# Reshaping a nanobody against a pilus assembly protein

Our target was a pilus assembly protein from Planctomycetota, possibly a single domain of it, and our binder was a 124-residue nanobody.

Target sequence: MAVVSPLLFAMLFGIIEYGWVFSVRQTLTTAAREGARLASLPGSSESQVQQRVNEVVGPLGLAGVVRTQLTRSTIDEPTENLRVWVHYGDVTLVGQFFGSTNFNLEAVCSMRKEGMD

Starting nanobody: QVQLQESGGGLEQAGDSLRLSCAASGLTSSNSDAGWFRQAPGKEREFVAYIDWRDGETYYTNSVKGRFTISRDNAKNTVYLQMNSLKPEDTAVYYCARYEGYGLITSEGNYDYWGQGTQVTVSS

The site centred on the target's strands, around R67, T68, Q69, R83, W85, H87 and N104, flanked by a loop at A63 to V66 and by helical E46 and Q50. The nanobody's CDR2 lay over W85 and H87, its CDR3 ran alongside V66 to Q69, and its CDR1 offered D33 to target R67. We number each chain sequentially, with no antibody scheme.

Every structure and binding effect here was predicted by computer, and none was measured at the bench. A script chose the swaps, making each candidate from the incumbent, the best design up to that point.

## Y99F/T106Y

We began with two swaps in CDR3. Binder Y99 rested against target R67, and binder T106 hydrogen-bonded to target E46.

The pair was predicted to weaken binding, and the starting design stayed. The candidate had no reliable docked arrangement, so we had no new contacts to read. A bulky tyrosine may have fitted poorly beside target E46, but this candidate alone could not separate the swaps.

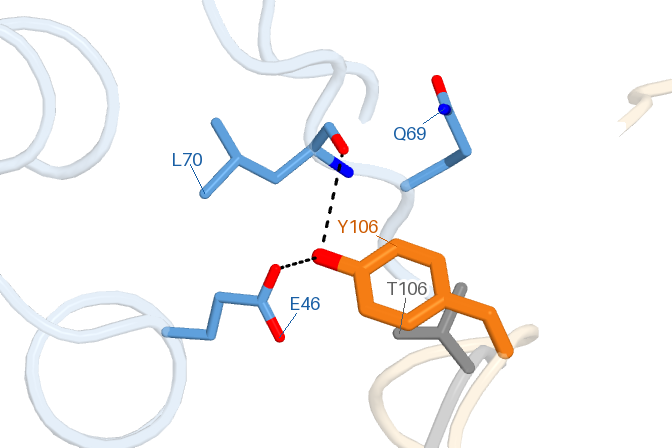
T106Y near target E46, Q69 and L70, with the old side chain gray, the new one orange and target residues blue, as in all the close-ups. Each close-up shows one of several predicted models, with close polar atoms joined by dashes; the text goes by what most predictions agree on, which may be fewer bonds.

## E57Y/T106D

In CDR2, binder E57 only grazed target R83. In CDR3, T106 had its hydrogen bond to target E46.

This candidate was expected to be a stronger binder, and both swaps entered the incumbent. Y57 hydrogen-bonded to target Q69 and lay against R83 and W85. Binder D52 gained a hydrogen bond to target N104 but stopped packing on H87, while binder Y59 let go of target R83.

The ring's broader contact may have helped. D106, however, put a negative charge near the negative target E46, which is ordinarily a cost, and neither swap could claim the gain alone.

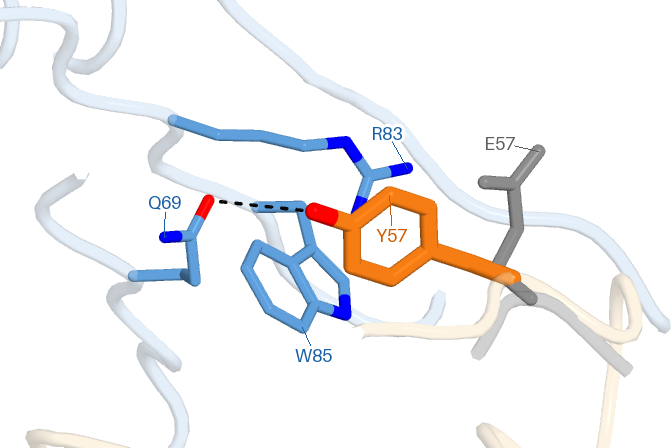
E57Y with target Q69, R83 and W85.

## Y59G

Binder Y59, in CDR2, now both packed against target Q69 and hydrogen-bonded to it.

Glycine here was predicted to diminish binding sharply, and we kept the incumbent. No dependable complex emerged. Removing the side chain probably took away support over the target's strand, and may also have loosened CDR2.

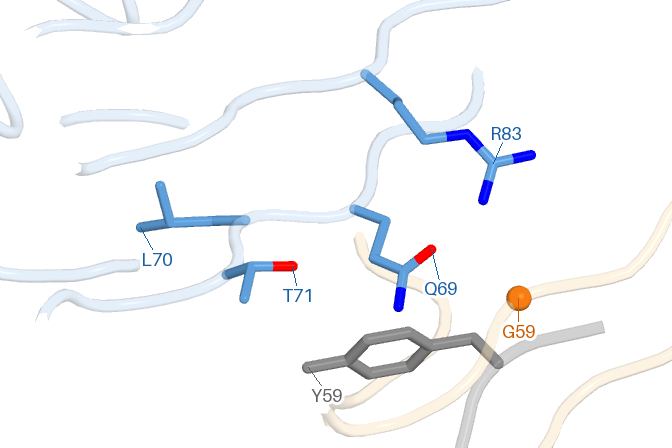
Y59G beside target Q69, L70, T71 and R83.

## Y57E/Y99M

Binder Y57 covered target R83 and W85 and hydrogen-bonded to Q69. Binder Y99 leaned on target R67.

The result was expected to be a much weaker binder and was set aside. E57 merely brushed target N104, and M99 scarcely reached target R67. Binder Y59 picked up packing on target R83 and W85, and the backbone of binder G101 bonded to target R67. But CDR2 lost the hydrogen bond from D52 to target W85, the packing of R54 on target N102 and the salt bridge from D55 to target R83.

Flexible methionine may be a poor substitute for a flat ring against arginine, though the two swaps shared the blame.

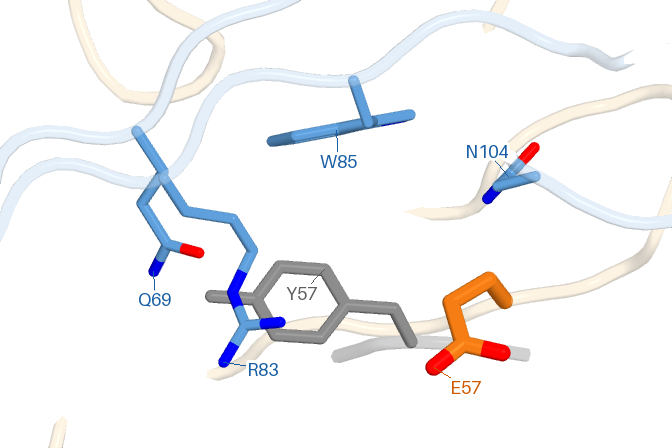
Y57E with target Q69, R83, W85 and N104.

## R54G/Y59L

Binder R54, in CDR2, packed against target H87 and N102 and hydrogen-bonded to H87 and the backbone of T101. Binder Y59 held target Q69 through packing and a hydrogen bond.

Together these swaps were predicted to weaken binding, leaving the incumbent in place. G54 made only glancing contact with target H87, N102 and N104. L59 still packed on target Q69 but could not hydrogen-bond through its side chain, and binder Y57 lost its bond to that glutamine too. Losing arginine's reach and tyrosine's polar ring could each have contributed.

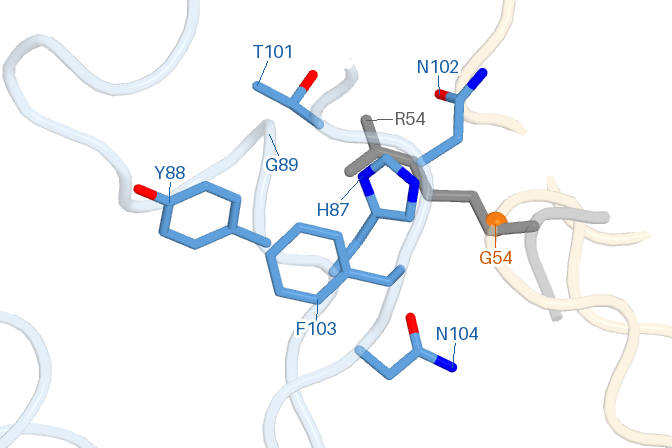
R54G among target H87, T101, N102, F103 and N104.

## Y99F

Here the only change was to remove the hydroxyl from binder Y99, whose ring sat against target R67.

That was predicted to boost binding, and F99 was carried forward. The ring stayed on target R67, and the backbone of binder N31 gained a hydrogen bond to the same arginine. Apparently the ring was the useful part, and dropping the hydroxyl may have let its neighbours settle. This also cast suspicion on T106Y in our opening candidate, although the background differed.

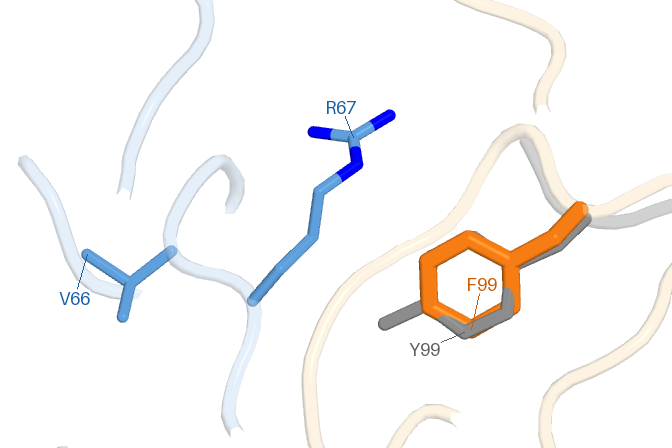
Y99F next to target V66 and R67.

## I105L

Binder I105, in CDR3, packed against target R67, Q69 and W85, while its backbone hydrogen-bonded to the backbone of target T68.

With leucine, we had what was expected to be a far weaker binder, so isoleucine stayed. The candidate could not be placed on the target with confidence. The two residues are isomers, but isoleucine branches closer to the backbone and favors an extended strand. That shape may have served both the backbone pairing and the side-chain fit.

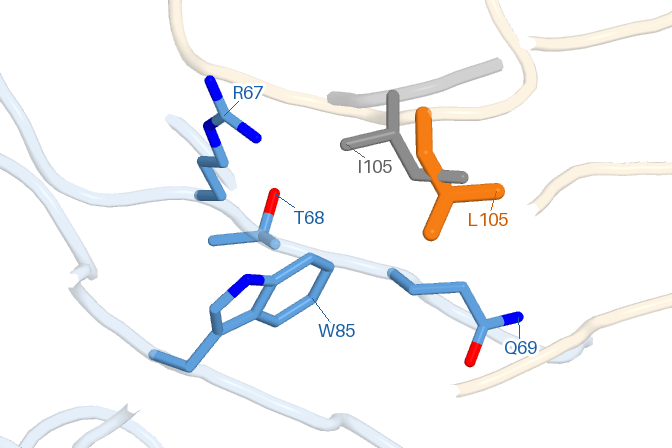
I105L with target R67, T68, Q69 and W85.

## L104G

Next door, binder L104 nestled against target E46, Q50 and T68, with backbone hydrogen bonds to the latter two.

The swap was predicted to weaken binding severely and was dropped. Again there was no trustworthy binding geometry. Glycine keeps the backbone groups, so the likely costs were the missing hydrophobic side chain and a floppier loop.

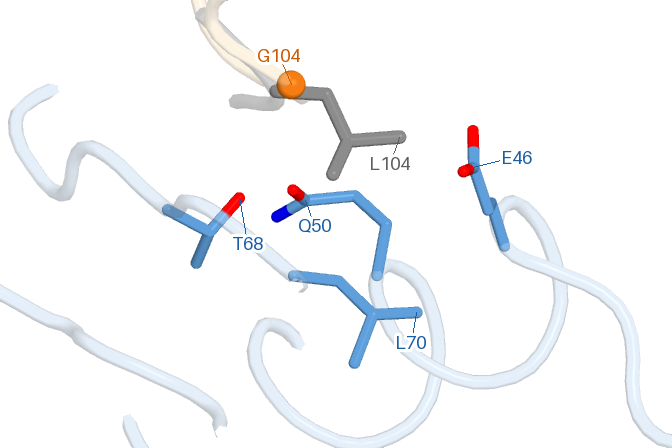
L104G, laid onto the earlier design's pose, with target E46, Q50, T68 and L70.

## G103S

Binder G103 paired its backbone with those of target V66 and T68.

Adding serine's small side chain was predicted to diminish binding greatly, and the incumbent stood. The model found no convincing placement. Glycine probably allowed a close approach, or a backbone conformation, that even serine could not manage.

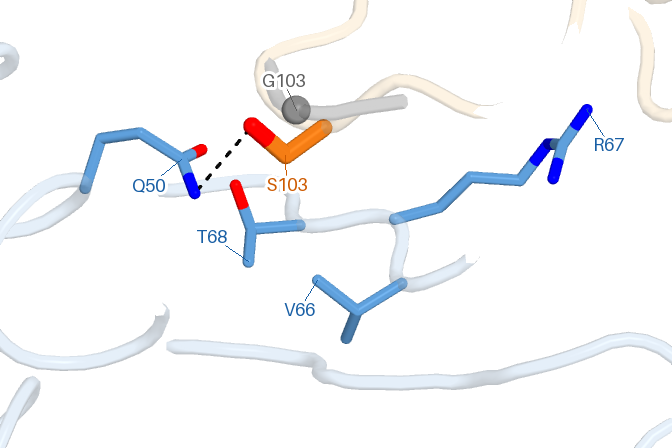
G103S near target Q50, V66, R67 and T68.

## A34S/Y57E

Binder A34, in CDR1, had no consistent contact with the target. Binder Y57 still lay across target R83 and W85, bonded to Q69.

This combination was expected to be a weaker binder and went no further. S34 made no lasting contact either, and E57 only skimmed target R83. Binder Y59 took up packing and a hydrogen bond with that arginine. Meanwhile, binder N31 and I105 lost contacts with target R67, and binder D55 lost its packing on target N104.

The missing ring might have mattered, but so might an indirect effect of serine on the nanobody's loops.

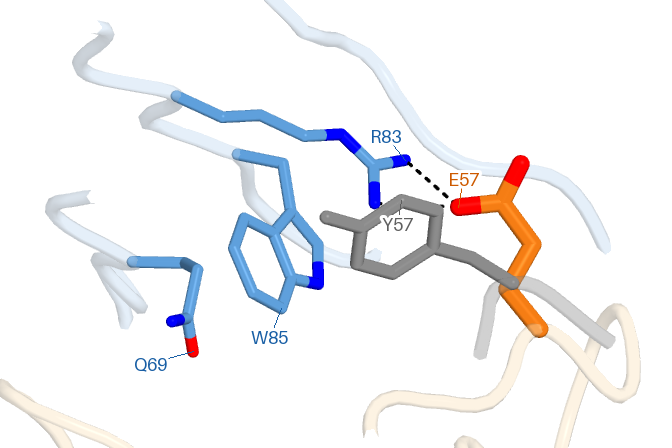
Y57E alongside target Q69, R83 and W85.

## Y59T

In this incumbent, binder Y59 was packed against target Q69.

Threonine was predicted to weaken binding by a wide margin, so tyrosine remained. T59 kept the packing and even hydrogen-bonded to target Q69. Elsewhere, binder N31 lost its bond to target R67, and binder D55 its packing on target N104.

Taken with the glycine and leucine candidates, this suggested that the position needed a large side chain. A new hydrogen bond did not make up for the ring.

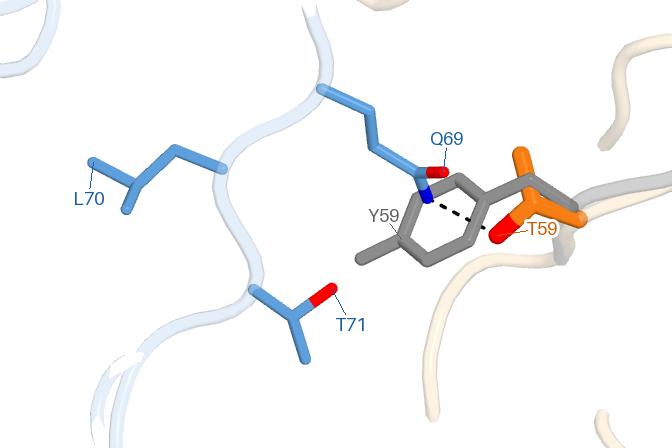
Y59T beside target Q69, L70 and T71.

## Y57E/E100R

Binder Y57 had its contacts with target Q69, R83 and W85. Binder E100, in CDR3, lay just within reach of target R67.

These swaps were predicted to strengthen binding, and the candidate became the incumbent. E57 packed on target R83, while R100 had no persistent target contact. The gains appeared in CDR2: D52 formed a salt bridge with target R67, W53 packed on target H87, and R54 hydrogen-bonded to target N102. Some backbone bonds were lost, from binder N31 to target R67 and from binder G103 and L104 to target T68, though G103 kept its backbone pairing.

Removing E100's negative charge may have freed target R67 to engage binder D52. But E100R was never tested alone, and position 57 evidently depended on its context.

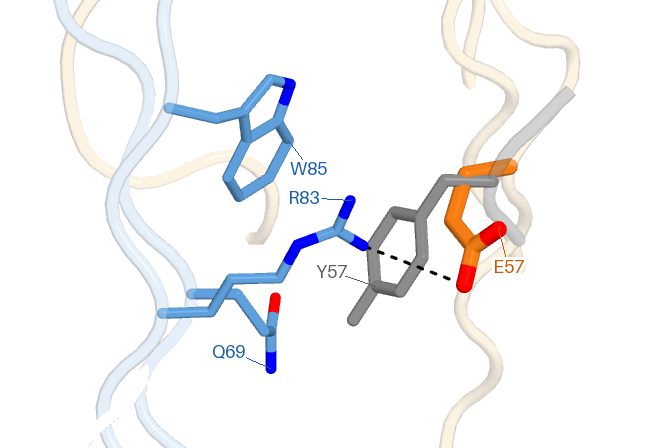
Y57E shown with target Q69, R83 and W85.

## Y50S

Binder Y50, in CDR2, rested against target W85.

Serine made for what was expected to be a weaker binder, and we retained Y50. S50 had no stable hold on the target. Binder D52 lost its bond to target W85, and both D52 and W53 stopped packing on target H87. A new salt bridge from binder R54 to target D90 and a restored bond from binder L104 to target T68 did not compensate. The aromatic contact probably helped seat the rest of CDR2.

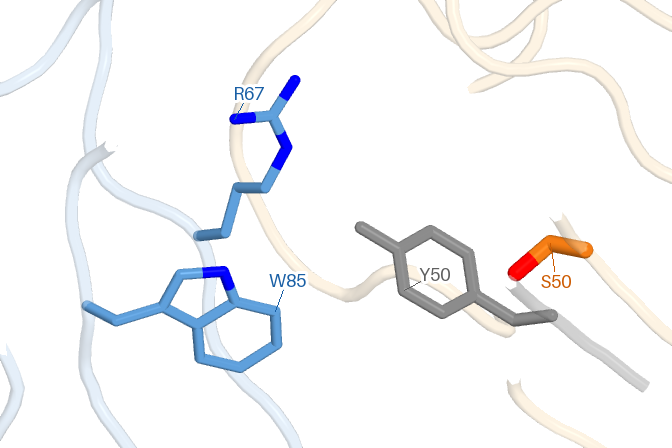
Y50S near target R67 and W85.

## D33L/Y102F

Binder D33 formed a salt bridge with target R67. Binder Y102, in CDR3, lay on target G64 and V65.

The pair was predicted to diminish binding and was not kept. F102 preserved the loop packing, but L33 hardly met target R67. Binder R54 bridged to target D90 while coming near the like-charged R67, and binder L104 regained its bond to target T68. Binder Y50 lost target W85, and binder D52 lost its bonds to target W85 and H87.

Leaving the arginine short of an acidic partner seemed the likelier cause, although neither swap was isolated.

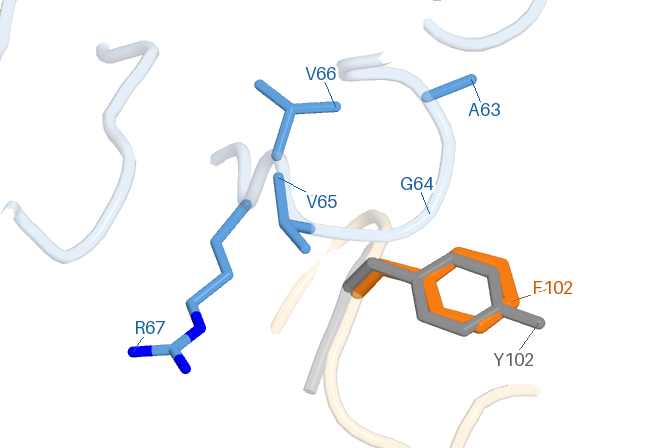
Y102F against target A63, G64, V65, V66 and R67.

## G101S/D106T

The backbone of binder G101 hydrogen-bonded to target R67, and binder D106 sat near the like charge of target E46.

Predicted binding was essentially unchanged, so the incumbent stayed. S101 kept the backbone bond, and T106 lightly touched target E46 and Q69. Relieving the apparent repulsion brought no net benefit. Either both positions tolerated small polar residues, or the swaps offset each other.

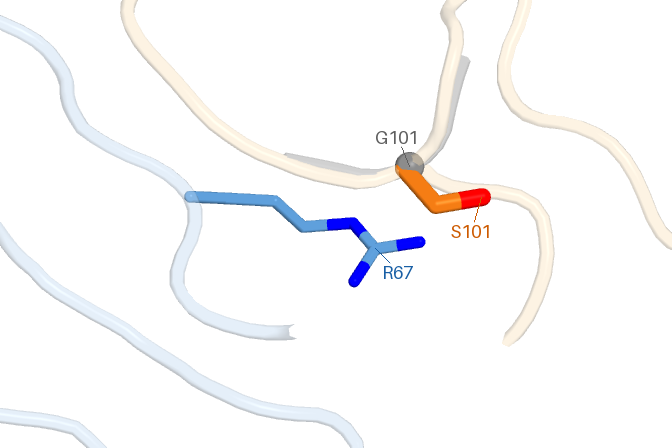
G101S next to target R67.

## G101K/Y102K

Binder G101 offered its backbone to target R67, and binder Y102 covered target G64 and V65.

The two lysines were predicted to weaken binding and were discarded. K101 kept the backbone bond and added a salt bridge to target D90. K102 packed on target G64 but not V65, and binder D52 lost its salt bridge with target R67. Extra positive charge near that arginine, or the missing ring, may have outweighed the new bridge.

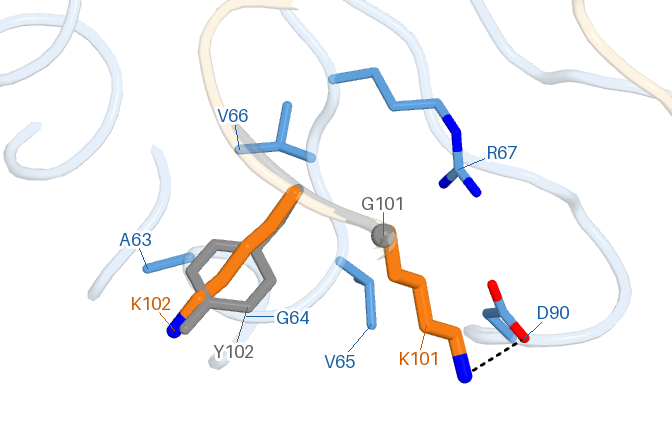
G101K/Y102K with target A63 to R67 and D90.

## What this target wants

The best design came from the Y57E/E100R candidate. With position 57 back at glutamate, it differed from the start by Y99F/E100R/T106D. It was expected to be a far stronger binder than the starting nanobody, although its modelled interface was only moderately confident.

Final nanobody: QVQLQESGGGLEQAGDSLRLSCAASGLTSSNSDAGWFRQAPGKEREFVAYIDWRDGETYYTNSVKGRFTISRDNAKNTVYLQMNSLKPEDTAVYYCARFRGYGLIDSEGNYDYWGQGTQVTVSS

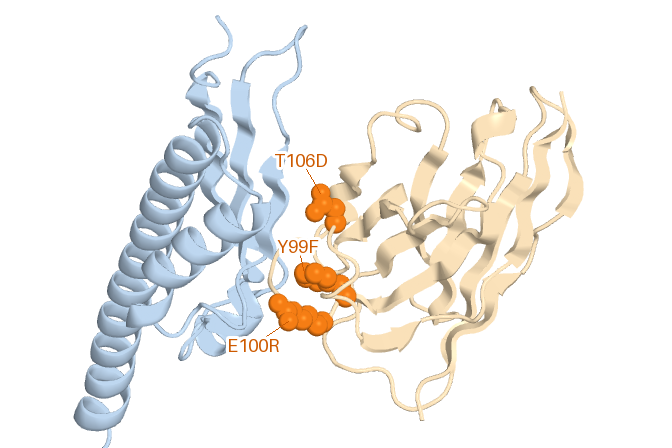
The whole final complex, with the target pale blue, the binder pale orange and side chains that differ from the start as orange spheres.

The predictions favored, above all, an intact G103, L104 and I105 in the binder's CDR3, paired along target V66 to T68. That meant glycine for close approach, a hydrophobic side chain against target E46 and Q50, and isoleucine's particular shape over target Q69 and W85.

Around target R67, they favored a phenylalanine ring at binder 99 and acidic partners at binder 33 and 52. Arginine at binder 100 belonged to the best design, but had no steady contact to explain its role.

In CDR2, they favored tyrosines at 50 and 59, over target W85 and Q69, and, less certainly, the long R54 reaching target H87 and N102. The best design also paired binder D55 with target R83 and kept binder Y102 on the target's G64 and V65. Binder positions 57 and 106 showed no single preferred residue.

They argued against shrinking those CDR2 tyrosines, against even conservative swaps at binder 103 and 105, and, more tentatively, against bulk at binder 106 or paired lysines at 101 and 102. Salt bridges to target D90 appeared only in candidates predicted to bind more weakly, and never made up for what was lost around target R67, W85 and H87.